Client: The target is a STAS-like domain-containing protein from Weissella: MKEQVIKLFEILGKEKGLDQHDGEIIHEIIATNIKNQTKSIVDFSGLSVIPSFFINHAIGQLYSEYSSNTLNDYVSFDVDTLTPTQIKQIKIAMSIARTQLSSEELDADER

The starting nanobody, numbered sequentially, is: EVQLVESGGGVVQPGGSLRLSCVASRISIGSNVMAWYRQTPGNQRDWLATITRRDRTYYADSVKGRFTVSRDNAKNTVYLQMNSLRPEDTALYYCRDLVTNYWGQGTLVTVSS

Consultant: All structures and binding effects here are computed, not measured.

Client: Binder Arg56 only grazes target Glu28. Should R56K go into the affinity-maturation round?

Consultant: Yes; it is predicted to boost binding, and joins the parent sequence. Lys56 forms a salt bridge with target Glu24, which probably explains the gain, and binder Arg53 settles against target Lys35.

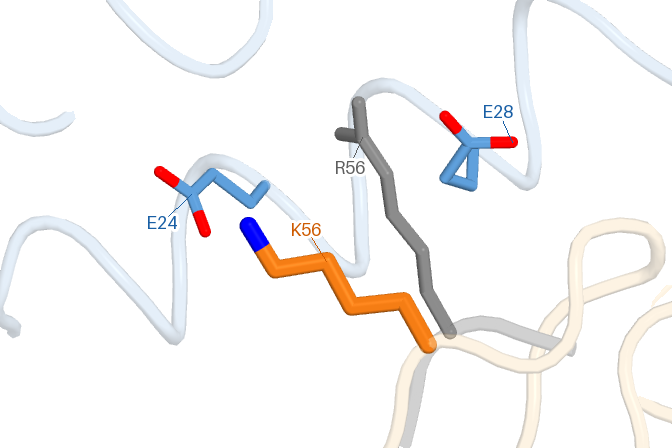
R56K beside target Glu24 and Glu28, with the old side chain gray, the new one orange and target residues blue. These views use one predicted model apiece and draw its polar contacts as dashes; the description keeps to bonds found in a majority of the models.

Client: Binder Arg96 makes a salt bridge with target Glu10. Is complex formation favoured or disfavoured by R96Y?

Consultant: Strongly disfavoured in the prediction, so Arg96 stays. No reliable binding arrangement emerges, plausibly because neutral tyrosine cannot replace the charge pair.

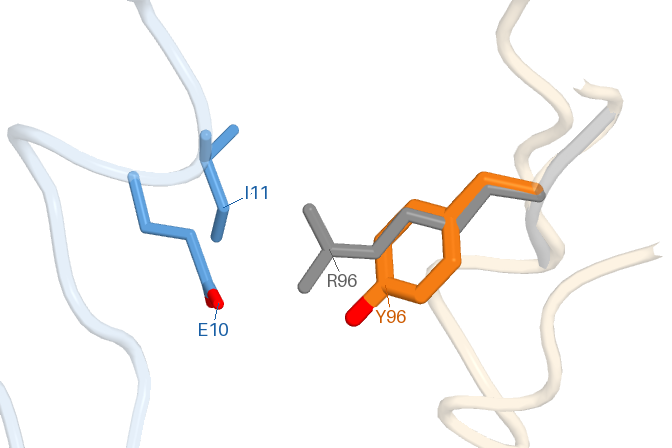
R96Y laid onto the parent's pose, near target Glu10 and Ile11.

Client: Binder Val99 rests against target Thr32. Is binding lower or higher after V99N?

Consultant: Predicted binding is much higher, and this mutant becomes the parent sequence. Asn99 keeps that contact and hydrogen-bonds to target Asn33 and the Ile29 backbone, while binder Asn101 bonds to target Gln4. The amide apparently satisfies polar groups that valine cannot.

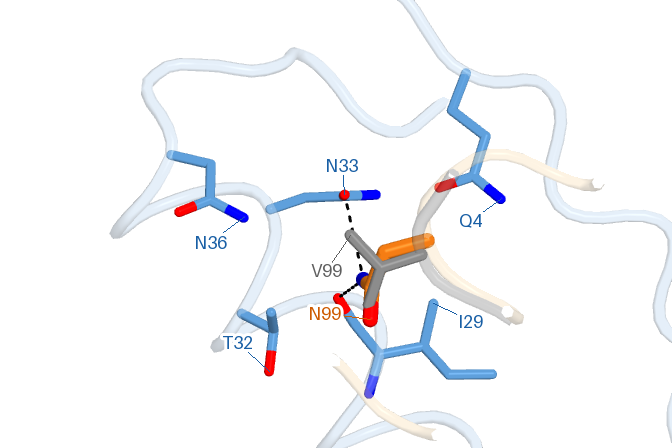
V99N among target Gln4, Ile29, Thr32 and Asn33.

Client: Binder Asn32 bonds to target Asn36, Arg53 meets target Thr32 and Lys35, Tyr58 covers target His21, Glu24 and Ile25, and Arg96 pairs with target Glu10. Does N32T/R53K/Y58W/R96G make binding stronger or weaker?

Consultant: Far weaker, as modelled, so it is dropped. The mutant cannot be placed with confidence. Losing the Glu10 salt bridge may contribute, but no mutation is isolated.

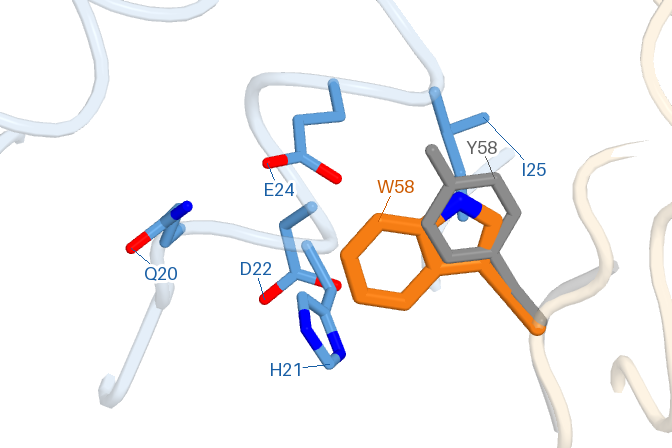
Y58W laid onto the parent's pose, near target His21, Glu24 and Ile25.

Client: Binder Leu98 nestles against target Ile11 and Ile29, its backbone bonding to Gln4. Could L98G weaken the interaction?

Consultant: Yes, weakening is expected, so Leu98 stays. The nanobody sits differently, with the Gly98 backbone bonding to target Lys14. Leucine probably serves as a hydrophobic anchor.

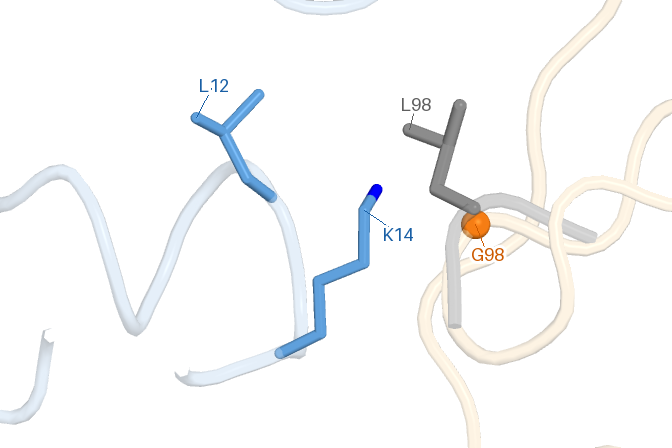
L98G near target Leu12 and Lys14, with the old binder laid onto the new pose.

Client: Binder Ser28 has no lasting target contact. Is S28T an improvement over the parent sequence?

Consultant: No, predicted binding is on par, and it is not kept. Threonine also finds no stable partner, so its extra methyl presumably matters little.

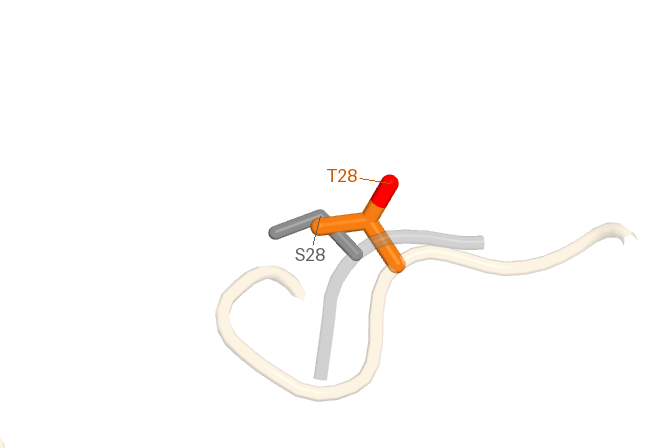
S28T, with no target residue close enough to draw.

Client: Binder Arg53 hydrogen-bonds to target Thr32 and leans on both Thr32 and Lys35. Should R53A go into affinity maturation?

Consultant: Optional; computed binding seems unaffected, and the parent sequence keeps arginine. Ala53 makes no persistent contact. Perhaps relieving repulsion from Lys35 offsets the lost interactions.

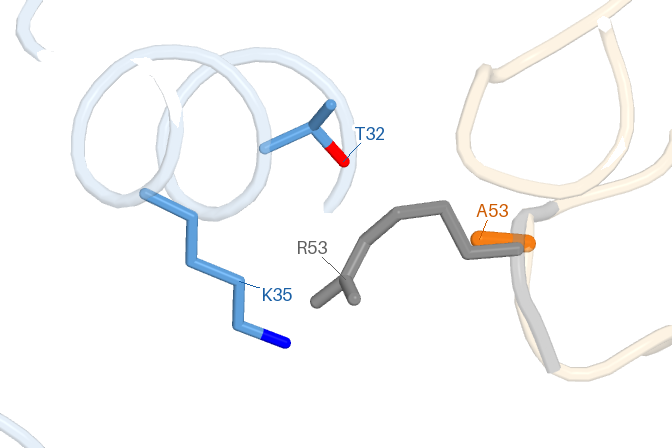
R53A beside target Thr32 and Lys35.

Client: Binder Asn32 hydrogen-bonds to target Asn36. Does N32Y favour or disfavour complex formation?

Consultant: Neither, by prediction, so the parent sequence stands. Tyr32 merely brushes target Thr32 and Asn36, suggesting that the hydrogen bond is dispensable.

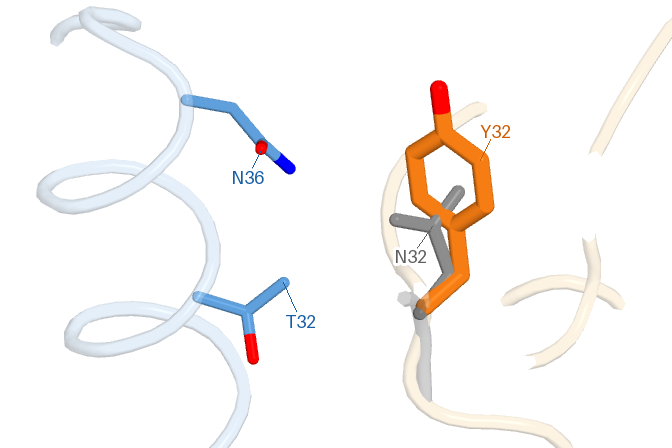
N32Y beside target Thr32 and Asn36.

Client: R53M/R96E/L98Y/N99M replaces binder residues touching, respectively, target Thr32 and Lys35; Glu10; Gln4, Ile11 and Ile29; and Ile29, Thr32 and Asn33. Is binding lower or higher?

Consultant: Much lower in the prediction, and the mutant is discarded. It has no dependable pose. Glu96 could repel target Glu10, and methionine lacks Asn99's hydrogen-bonding amide, but their effects cannot be separated.

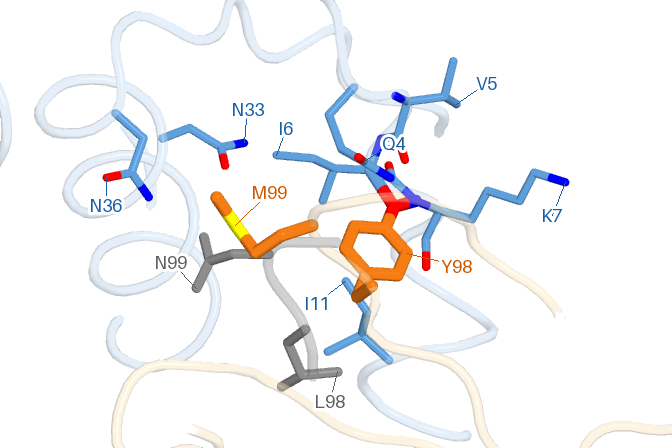
L98Y/N99M near target Gln4, Ile11 and Asn33.

Client: Binder Leu98 contacts both target Ile11 and Ile29. Pick the word for binding with L98S: stronger or weaker?

Consultant: Weaker, by a large predicted margin, so leucine remains. The pose shifts, and Ser98 keeps Ile29 and the backbone bond to target Gln4 but loses Ile11. As with glycine, missing hydrophobic bulk is the likely cause, though the contacts don't explain why serine fares worse.

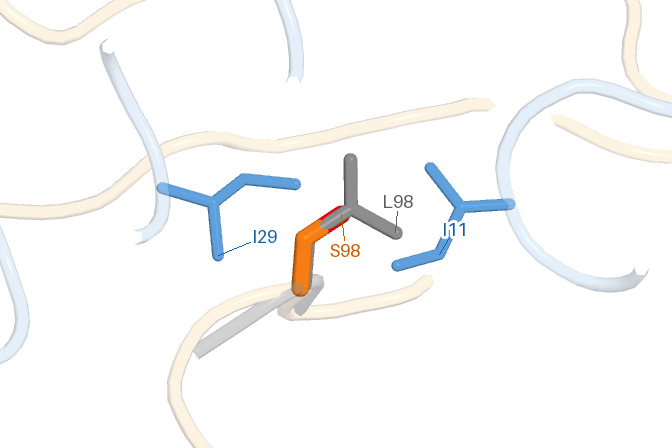
L98S beside target Ile11 and Ile29.

Client: Binder Val33 lies against target Glu28 and Ile29. Could V33T weaken the interaction?

Consultant: Yes, it is predicted to, and valine stays. Thr33 retains only Ile29, and binder Arg53 loses its bond to target Thr32. A hydroxyl probably suits this packed spot less than a methyl.

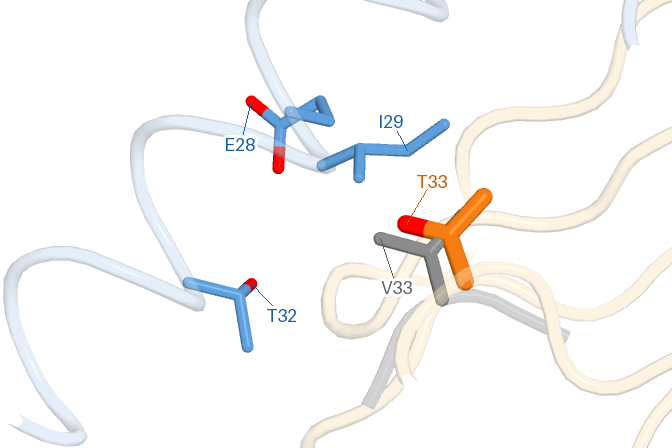
V33T near target Glu28, Ile29 and Thr32.

Client: Binder Asn32 bonds to target Asn36, Thr52 rests on target Glu28, Thr57 has no regular partner, and Thr100 skims target Gln4. Is N32Y/T52S/T57L/T100L an improvement over the parent sequence?

Consultant: Yes, a predicted improvement, and all four carry forward. Ser52 adds a hydrogen bond to Glu28, Tyr32 makes only glancing contact, and neither leucine engages steadily. Binder Arg54 gains a salt bridge to target Glu65, and the binder's Ser31 and Asn99 backbones bond to target Asn36 and Gln4, respectively. Binder Lys56 loses target Glu24, and Asn101 loses target Gln4. N32Y alone is neutral, and Ser52 is a plausible contributor, but none can take the credit.

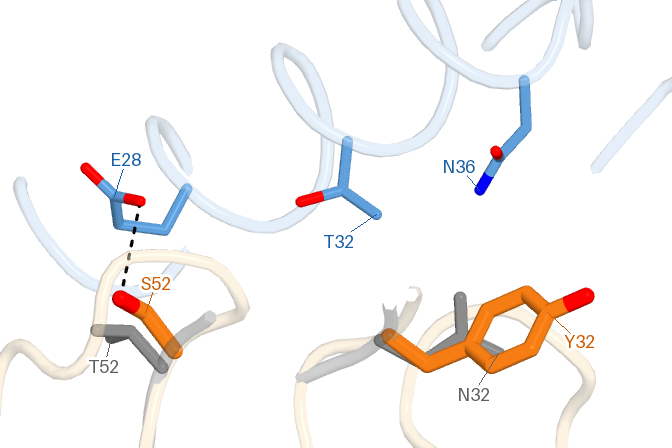
T52S/N32Y near target Glu28, Thr32 and Asn36.

Client: Binder Tyr32 lightly touches target Thr32 and Asn36. Should Y32K go into affinity maturation?

Consultant: No; it is expected to undermine binding severely. Lys32 touches the same residues just as lightly, while binder Tyr58 loses its hydrogen bond to target Glu24. The local contacts don't explain so large a drop.

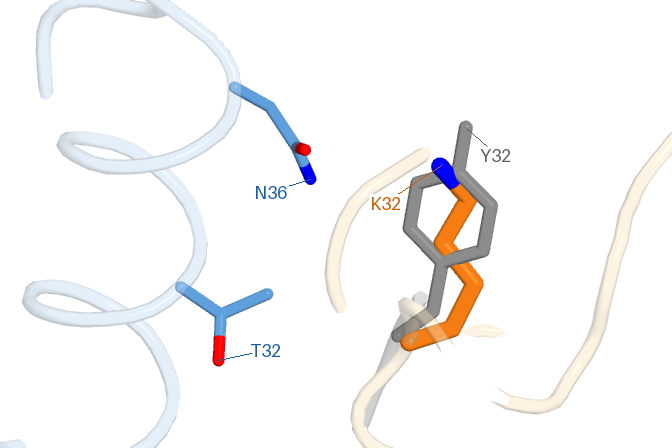
Y32K beside target Thr32 and Asn36.

Client: At that same loosely contacting tyrosine, is complex formation favoured or disfavoured by Y32H?

Consultant: Disfavoured, as computed, so Tyr32 stays. His32 still grazes target Thr32 and Asn36, but binder Ser31 loses its backbone bond to Asn36. This position may act indirectly, through how the loop sits.

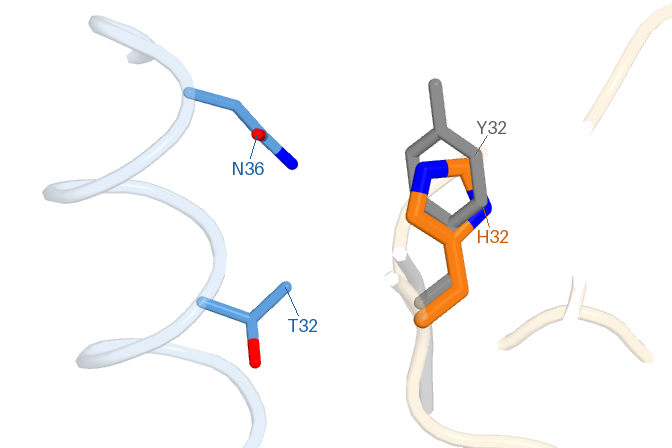
Y32H beside target Thr32 and Asn36.

Client: Y32R/Y58F/L98P/N99G changes that tyrosine too, plus binder Tyr58 on target His21, Glu24 and Ile25, and binder Leu98 and Asn99 on target Gln4, Ile11, Ile29, Thr32 and Asn33. Is binding lower or higher?

Consultant: Predicted binding is far lower, and none is kept. No convincing complex emerges. Losing Tyr58's hydroxyl and Asn99's amide, or constraining the loop with proline, could each contribute.

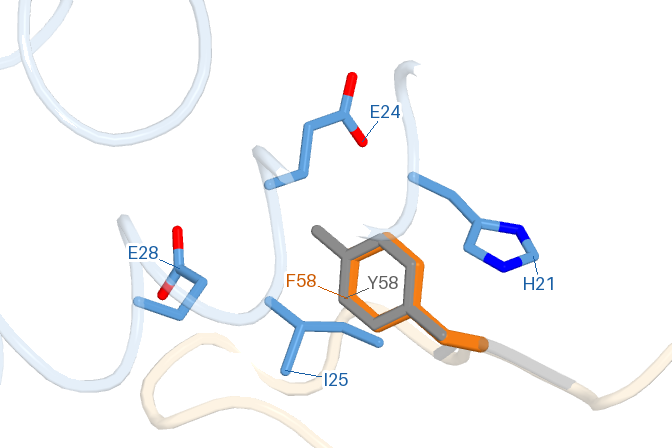
Y58F laid onto the parent's pose, near target His21, Glu24 and Ile25.

Client: Binder Gly30 has no steady partner, Ser52 bonds to target Glu28, Arg54 pairs with target Glu28 and Glu65, and Asn99 bonds to target Gln4, Ile29 and Asn33. Is binding stronger or weaker with G30R/S52T/R54S/N99R?

Consultant: Much weaker, by prediction, so the parent sequence stands. The pose is uncertain. Lost salt bridges and a bulky Arg99 are suspects, but neither is tested alone.

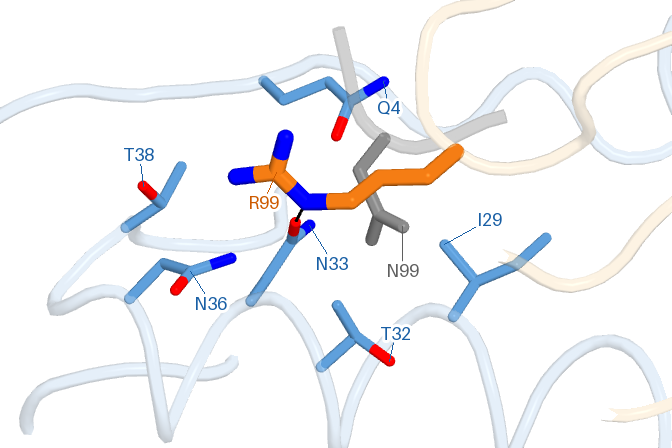
N99R near target Gln4, Ile29, Thr32 and Asn33.

Client: Binder Tyr58 spreads over target His21, Glu24 and Ile25, hydrogen-bonding to Glu24. Could Y58K weaken the interaction?

Consultant: Yes, sharply in the model, so tyrosine stays. No trustworthy pose results. Despite the nearby acid, this patch seems to need tyrosine's ring and hydroxyl more than a positive charge.

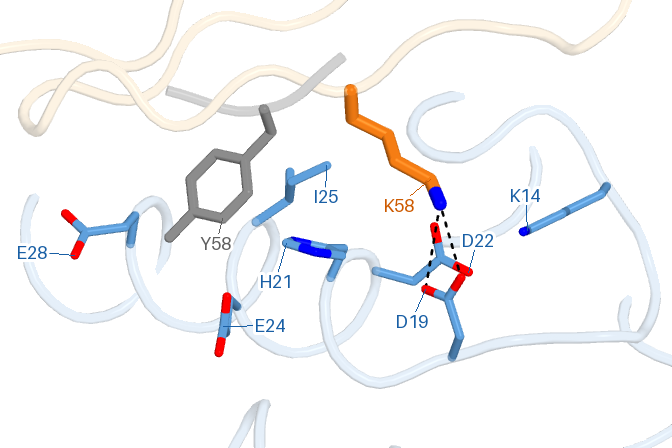
Y58K near target His21, Glu24 and Ile25.

Client: Binder Ser52 sits against target Glu28 and hydrogen-bonds to it. Is S52K an improvement over the parent sequence?

Consultant: No, it is predicted to be a large step backward. Lys52 scarcely contacts target Glu28 and Thr32. Binder Thr50 gains contact with target Ile25, but binder Ser31, Arg53 and Arg54 lose their bonds to target Asn36, Thr32 and Glu28, respectively. Lysine is probably too long here.

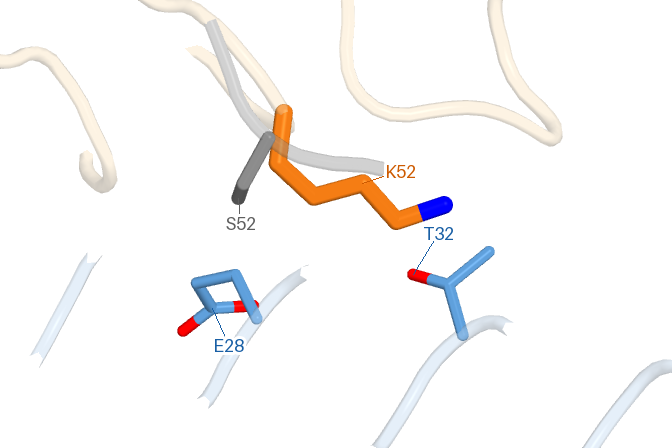
S52K beside target Glu28 and Thr32.

Client: Which design is best overall?

Consultant: N32Y/T52S/R56K/T57L/V99N/T100L, with a confidently modelled interface and far better predicted binding than the start: EVQLVESGGGVVQPGGSLRLSCVASRISIGSYVMAWYRQTPGNQRDWLATISRRDKLYYADSVKGRFTVSRDNAKNTVYLQMNSLRPEDTALYYCRDLNLNYWGQGTLVTVSS

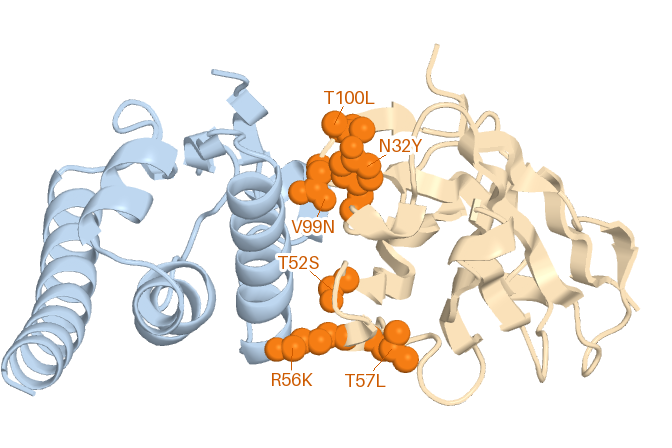
The final complex, target pale blue and binder pale orange, with side chains that differ from the start as orange spheres.

Client: What does this target want from a binder?

Consultant: The predictions favour hydrophobic cover for the target's isoleucines: binder Leu98 on Ile11 and Ile29, Val33 on Ile29, and Trp47 and Tyr58 on Ile25. They favour compact hydrogen-bonding side chains, with binder Asn99 at target Asn33 and the Ile29 backbone, and possibly Ser52 at target Glu28. Positive binder residues meet the target's acids: Arg96 at Glu10, Lys56 at Glu28, and Arg54 at Glu28 and Glu65.

Binder positions 28 and 53 look tolerant. The predictions argue against removing Arg96's charge, shrinking Leu98, making Val33 polar or placing histidine at 32. They also disfavour lysine at 32, 52 or 58, however acidic the target surface looks.